Mutational analysis of a minibinder against a Lysobacter DUF4189 protein

The binder covers a patch of β-strands, flanked by loops and a helix, on a DUF4189 domain-containing protein from Lysobacter. Aromatic and aliphatic side chains line the strands, with charged residues around them. The binder is a helical miniprotein of 83 residues. All structures and binding changes described here come from computation, not from laboratory measurement.

Target sequence: MKKVVLLLAVLVALPTGPSKAEGGCPPGQIPYSGTSLGSCGPIQGVSTPASPGPSWASRWGAIATDDAGAFGIVAEVDSKSAAKAQALKECRDRSTKNKCRLSFAYKNQCAVVVASRTASFSESAATLEEALENANQVCRKSSESECWIYYSGCSLPVRVR

Starting binder sequence: GKKYSFKELRELIKKEILKKQGEKKKGKEKPMNRAEIQNILSRFLAKKLGGKPSDQHKYLSLKEYRELVDELEKMAKEERKKQ

Structure prediction before any mutation:
């Protein structure tokens, strides 16, 4: 048994140090001098590290309103704070009341505003279909007039690599 | 994008709705419904203002939107009566 383990160790050969349990280099690195743990570096033969998988950046949206028919609605914004501030500003720019509030901010989702003659309902969800279904459900329950889409849009992750 | 006043936009969209309603044959096609008018309005605003169809809230408050769509629907019905 011990001799067979030694033969397998020799087959792994000139102690490349591939065993992760024996304190090998971090992923994407190899020891400079065989099995030495004191010196690690990137894999030399290619001059470039292996490409990481795709990377995604979150996108934010926000809805603000004065509850009197003015809306500020932004999508595809890089940060929560920017989305909130821009939505409030756009609402104030359109409002005759100048009493805008944030309805909500959302990330990596779709949002809608569904309205009737007298009311409006804002929803977000993972998909546009879900957001519309939710908003339409609330609108039909709350309104005797026909419901329709005032706004629909998405803030979905953007591939950055 | 060219800048338009809300009044100018209302007159331009009225012409578009009357044109499209006039293209519908009485007895073969129903008059425009509200959803058709809203789709035309969204595309029209995007085209005239250089934005996306989803950007209509930047040019029309919900109150203005309700009033405009109601007016356009009434106009489409009146145009059908002339046919």
């Amino acid at each position: 048994m011990k001799k067979v383990v030694l033969l397998l160790a020799v087959l792994v050969a000139l102690p490349t140090g591939p065993s992760k349990a024996e304190g090998g280099c971090p992923p994407g690195q190899i020891p400079y001098s065989g099995t030495s743990l004191g010196s690690c570096g990137p894999i030399q033969g290619v001059s470039t590290p292996a490409s990481p998988g795709p990377s995604w950046a979150s996108r934010w949206g926000a809805i603000a309103t004065d509850d009197a028919g003015a809306f500020g609605i932004v999508a595809e914004v890089d940060s929560k704070s920017a989305a909130k501030a821009q939505a409030l500003k756009e609402c104030r720019d359109r409002s005759t009341k100048n009493k805008c509030r944030l309805s909500f901010a959302y990330k990596n989702q779709c949002a809608v505003v569904v309205a009737s003659r007298t009311a409006s309902f804002s929803e977000s969800a993972a998909t546009l279909e879900e957001a519309l279904e939710n908003a339409n459900q609330v609108c039909r329950k709350s309104s005797e007039s026909e419901c329709w889409i005032y706004y629909s849009g998405c803030s979905l992750p953007v591939r950055v690599r | 994008g060219k800048k338009y006043s809300f009044k100018e936009l209302r007159e331009l969209i009225k012409k578009e709705i009357l044109k499209k309603q006039g293209e519908k044959k009485k007895g073969k096609e129903k008059p425009m419904n509200r959803a058709e008018i809203q789709n035309i309005l969204s595309r029209f605003l995007a085209k005239k203002l250089g934005g996306k169809p989803s950007d209509q809230h930047k040019y029309l408050s919900l109150k203005e939107y309700r009033e405009l769509v109601d007016e356009l629907e009434k106009m489409a019905k009146e145009e059908r009566k002339k046919q």

Mutations are always in the binder. Each mutant is built on, and compared with, the best design so far, called the current lead.

1. On a first pass, R34K/L60R is predicted to hurt binding greatly. In the starting design, Arg34 lies near the like-charged target Arg117, and the backbone of loop residue Leu60 hydrogen-bonds to target Tyr150. The mutant cannot be placed reliably, so the cause is unresolved.

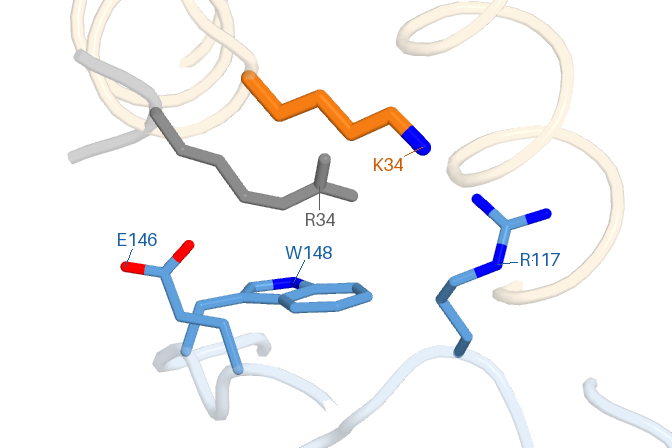
R34K near target Arg117, Glu146 and Trp148, with the old side chain gray, the new one orange and target residues blue. The close-ups each come from a single predicted structure, whose polar contacts are dashed; the text goes by what most predictions agree on, which may be fewer bonds.

2. The predicted affinity of H57W/R66W/D70I is essentially unaltered. In helix 3, Trp57 reaches beyond the histidine's packing partners to target Phe71, Gly72 and Glu90. In helix 4, Trp66 loses the hydrogen bonds to the target's Ser116–Ala119 loop, and Ile70 loses the salt bridge to its Arg117. Gains and losses may cancel.

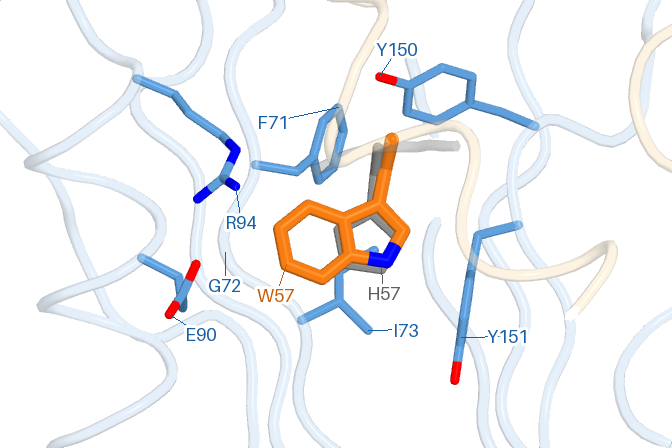
H57W with target Phe71, Ile73, Arg94, Tyr150 and Tyr151.

3. With H57P/Y65M/R66Q introduced, predicted affinity falls. Pro57 keeps the packing but loses a backbone hydrogen bond to target Arg94. Met65 touches target Tyr150 but no longer Trp148, and the shorter Gln66 hydrogen-bonds only to Ser116 of the target loop. Any of these losses could contribute.

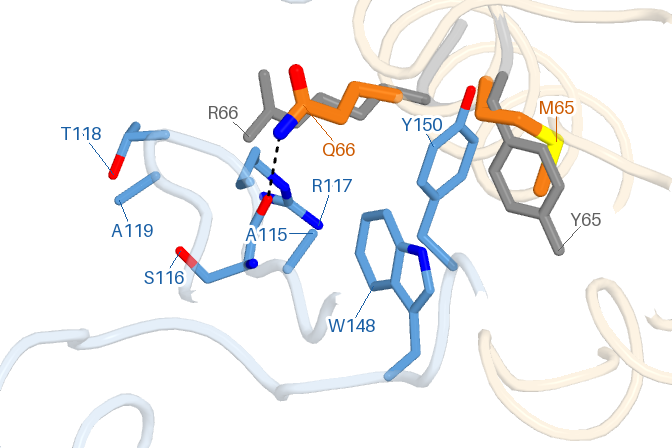
R66Q and Y65M with the target Ala115–Ala119 segment, Trp148 and Tyr150.

4. S42M/Y65H/K74E appears to help binding in the model and becomes the current lead. The smaller ring of His65 still rests on target Trp148 but leaves Tyr150. Positions 42 and 74 make no lasting contact before or after, so the contacts do not explain the gain.

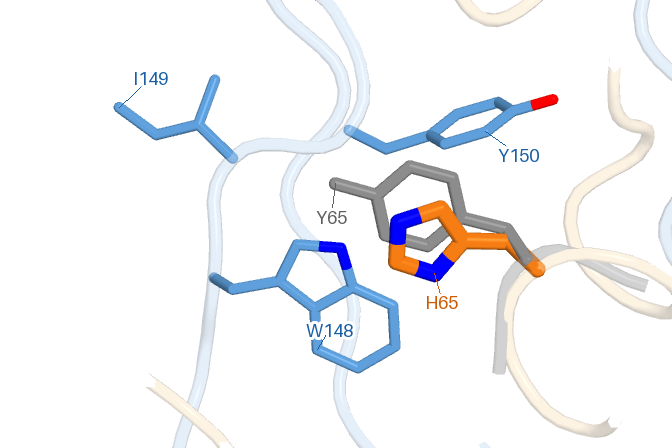
Y65H beside target Trp148, Ile149 and Tyr150.

5. For H57M/S61Q/H65S, predicted affinity is severely compromised. In the lead, His57 lies against target Ile73, Tyr150 and Tyr151, His65 lies against Trp148, and Ser61 only grazes the surface. No dependable complex emerges, perhaps because both rings are removed together.

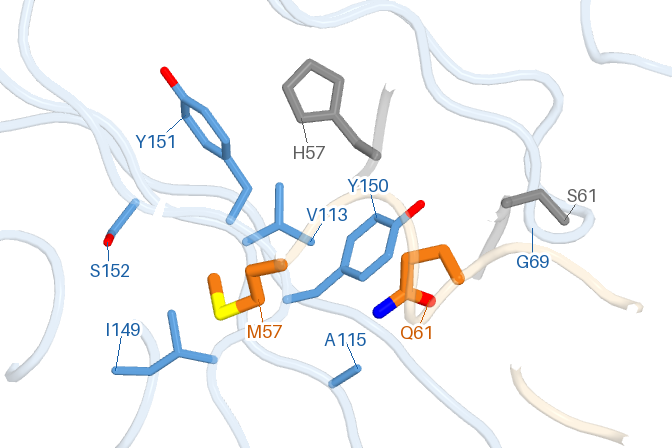
H57M and S61Q, laid onto the earlier design's pose, near target Gly69, Tyr150 and Tyr151.

6. Introducing Y59F/L62F/H65S lowers predicted affinity sharply, again leaving the binding mode uncertain. Tyr59 is peripheral, but Leu62 nestles among target Gly69, Phe71, Ala115, Trp148 and Tyr150. Phenylalanine may be too bulky there, although Ser65, shared with the previous mutant, could equally be responsible.

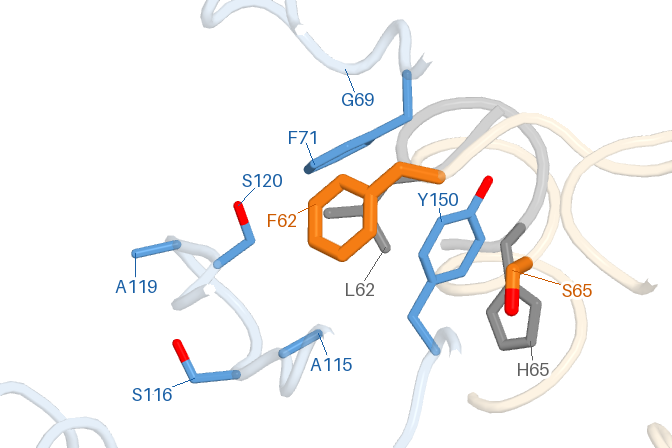
L62F and H65S with target Gly69, Phe71, Ala115 and Tyr150.

7. K52N/R66Q/D70F is predicted to hurt binding. Gln66 again bonds only to Ser116 of the target loop, and Phe70 replaces the salt bridge to target Arg117 with packing. Position 52 holds no stable contact either way. Weaker polar anchoring of this loop is a plausible cause.

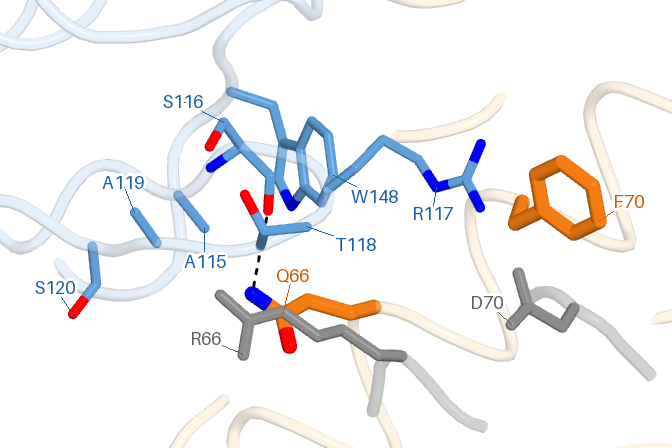
R66Q and D70F with the target Ala115–Ser120 segment and Trp148.

8. The computed affinity of K52R/K63L is heavily compromised, and its placement is unreliable. Lys52 has no settled partner in the lead, and Lys63 merely brushes target Ala68 and Gly69. Such marginal contacts do not account for the result.

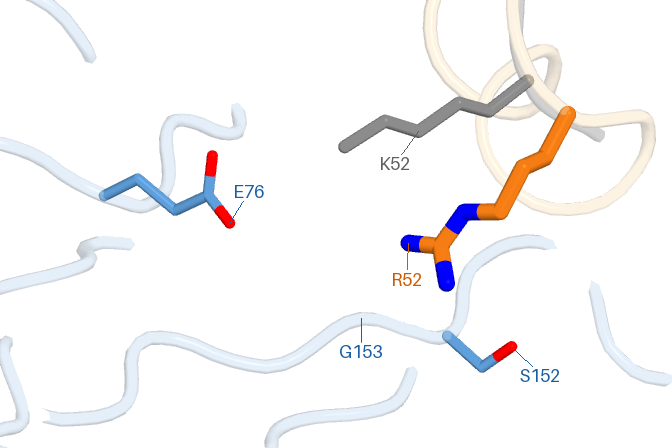
K52R, laid onto the earlier design's pose, near target Glu76, Ser152 and Gly153.

9. With Q38A/R66Q introduced, predicted affinity rises greatly, and this mutant becomes the current lead. Ala38 still touches target Trp148, while Gln66 releases it and hydrogen-bonds to the backbone of target Ser116 and Ala119. The binder shifts, bringing Arg34 onto target Glu146 and Trp148, and Met42 onto Ile149. Smaller side chains may let helix 2 settle closer. Since R66Q also appears in weaker mutants, its value may depend on context, and neither mutation can be credited alone.

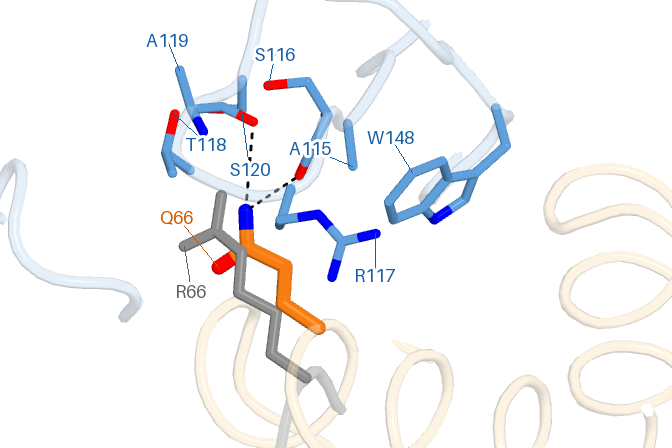
R66Q with the target Ala115–Ser120 segment and Trp148.

10. H57P/H65M appears, by prediction, to hurt binding badly. Pro57 preserves the histidine's contacts. In the current lead, His65 hydrogen-bonds to target Trp148 and packs against both it and Tyr150, whereas Met65 retains only Tyr150. Binder Arg34 and Met42 also lose their new packing, which suggests that the shifted arrangement is disturbed.

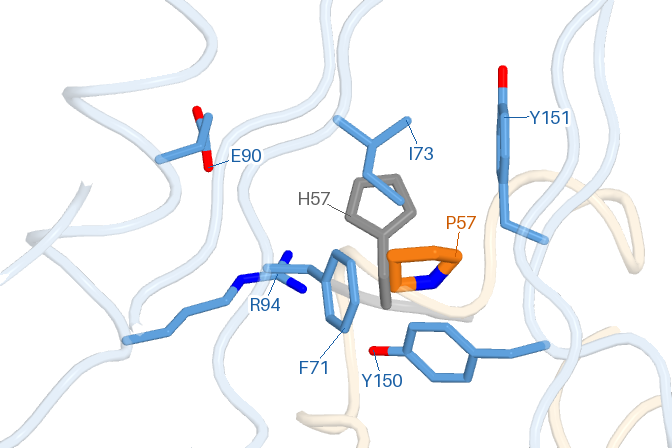
H57P with target Ile73, Arg94, Tyr150 and Tyr151.

11. Predicted affinity for H57P/K63A/H65M is likewise much reduced. Pro57 keeps its partners, and Ala63, like the lysine, only skims the target near Gly69. Met65 again misses target Trp148, the clearest loss shared with the preceding mutant.

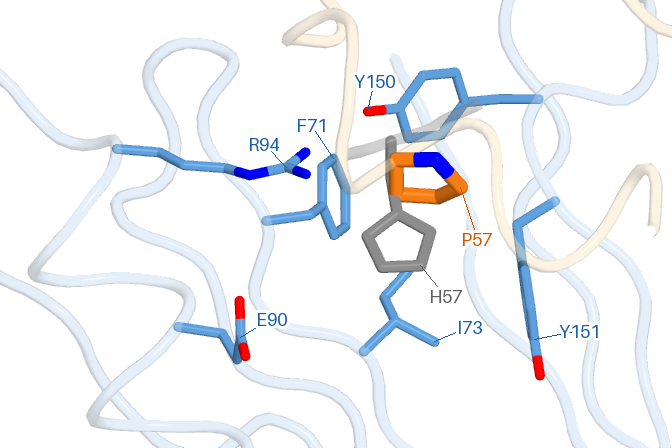
H57P among target Phe71, Ile73, Glu90, Arg94, Tyr150 and Tyr151.

12. With I13L/N33T introduced, predicted affinity holds steady, and the lead is retained. Position 13, in helix 1, has no persistent target contact, and loop position 33 only grazes target Glu146 with either side chain. Binder Ala35 gains a backbone hydrogen bond to Glu146, without evident benefit.

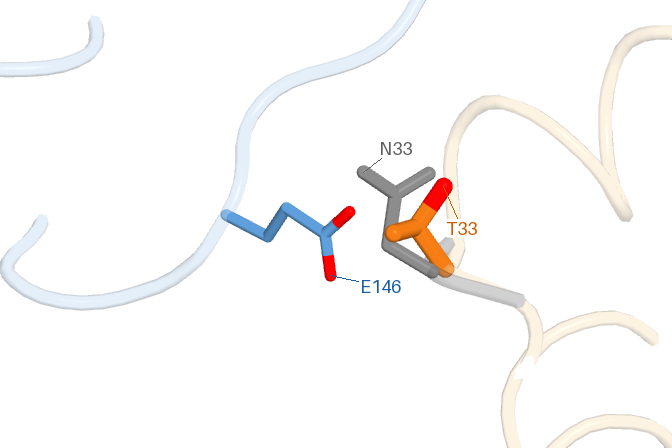
N33T beside target Glu146.

13. Q56V/H57P seems binding-neutral in the model and does not displace the lead. Val56 exchanges a hydrogen bond to the target Tyr150 backbone for packing on that residue, and Pro57 maintains the existing contacts. Proline is thus tolerated here, which points toward Met65 as the liability in mutants 10 and 11.

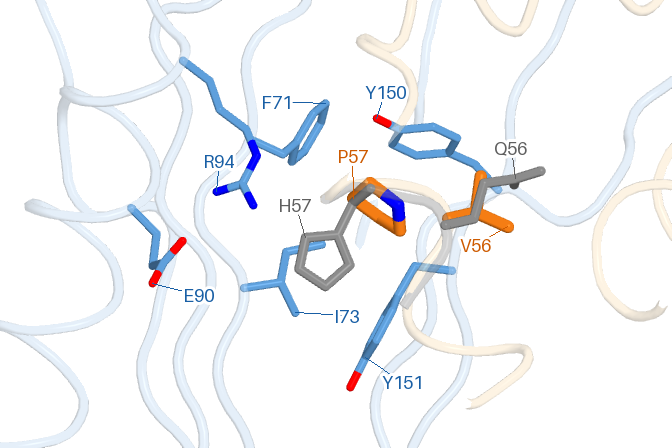
H57P and Q56V with target Ile73, Arg94, Tyr150 and Tyr151.

14. For G22A/H65M, predicted affinity is strongly compromised. Position 22, in helix 1, stays clear of the target, while Met65 forfeits both the hydrogen bond and the packing with target Trp148. Binder Val69 loses that tryptophan too. A flexible thioether seems a poor substitute for a polar ring, although an indirect effect of Ala22 cannot be excluded.

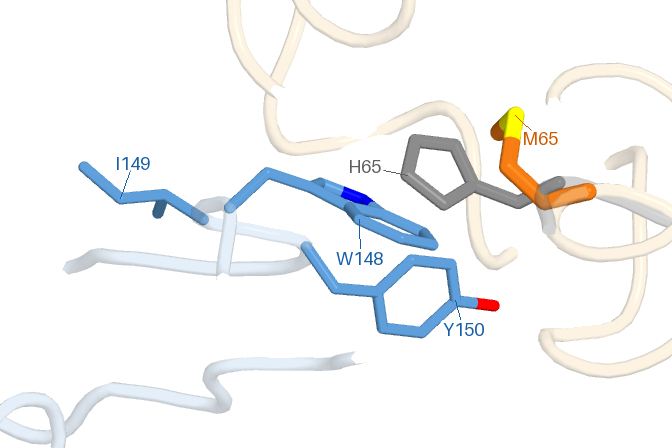
H65M beside target Trp148, Ile149 and Tyr150.

15. Introducing R34W/H57W lowers predicted affinity. Trp34 packs on target Ser116, Arg117 and Trp148 but cannot form the arginine's salt bridge to Glu146. Trp57 spreads toward target Phe71 and Glu90 while leaving Tyr151, and binder Met42 loses target Ile149 and Tyr150. The added bulk apparently fails to repay these losses.

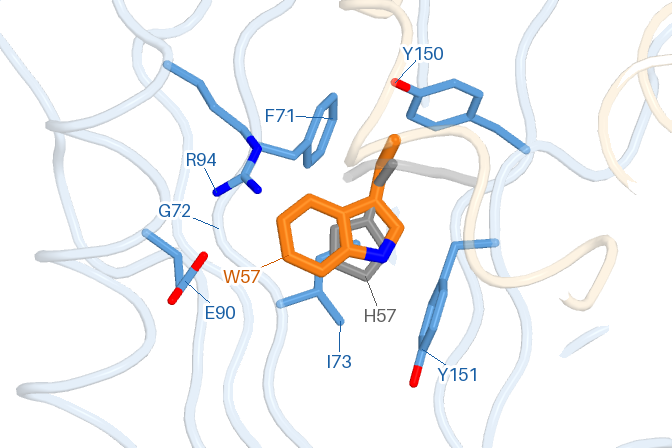
H57W with target Phe71, Ile73, Glu90, Arg94, Tyr150 and Tyr151.

16. L62S/H65M is predicted to hurt binding severely and yields no credible complex. Serine probably underfills the site that Leu62 occupies among target Gly69, Phe71, Ser120 and Tyr150. Met65 accompanies large losses elsewhere, however, so the contribution of Ser62 is uncertain.

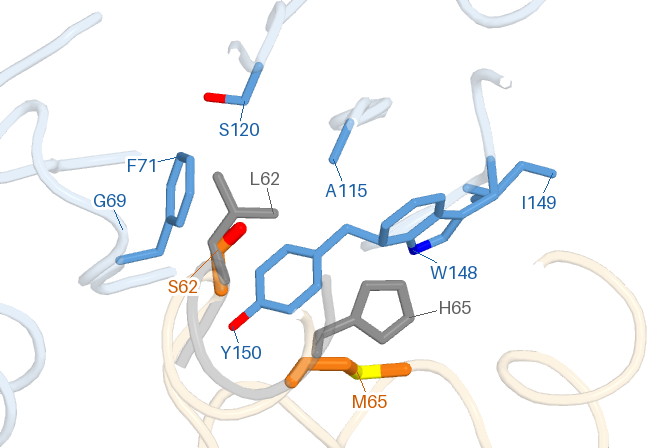
L62S and H65M with target Gly69, Phe71, Ser120, Trp148 and Tyr150.

The best design overall is mutant 9, which carries Q38A/S42M/Y65H/R66Q/K74E. Its interface is modelled with confidence, and it is predicted to bind far better than the starting design.

Final binder sequence: GKKYSFKELRELIKKEILKKQGEKKKGKEKPMNRAEIANILMRFLAKKLGGKPSDQHKYLSLKEHQELVDELEEMAKEERKKQ

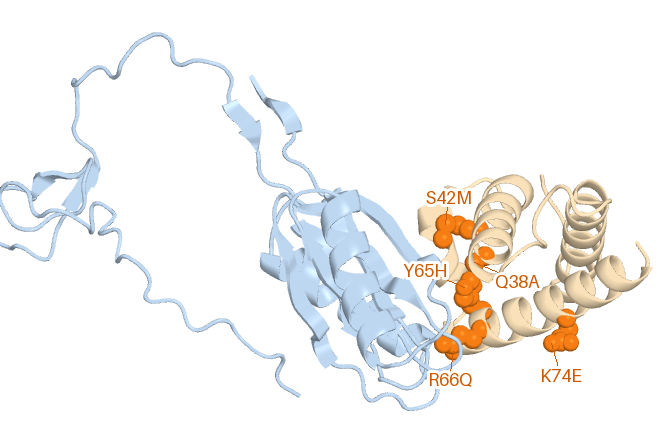
The final complex, with the target pale blue, the binder pale orange and side chains that differ from the start as orange spheres.

The predictions favor a binder centered on the target strand running from Trp148 to Tyr151. At binder position 65 they favor histidine, a compact ring that both packs on and hydrogen-bonds to Trp148. Leucine suits position 62, where it packs against target Phe71 and Tyr150 and, like Leu60, anchors the chain through backbone hydrogen bonding. Position 57 covers target Ile73 and Tyr150, using histidine or, in some combinations, proline or tryptophan.

Around this core, the favored design pairs a small residue at 38 with a glutamine at 66 that bonds to the target loop backbone, and places hydrophobic Met42 on target Ile149. At the rim, binder Arg34 pairs with target Glu146, and binder Asp70 and Glu73 with target Arg117. The predictions argue against methionine or serine at 65 and, less firmly, against changing Leu62 or trading rim salt bridges for aromatic bulk. Because no mutation is tested alone, these preferences remain inferences from combinations.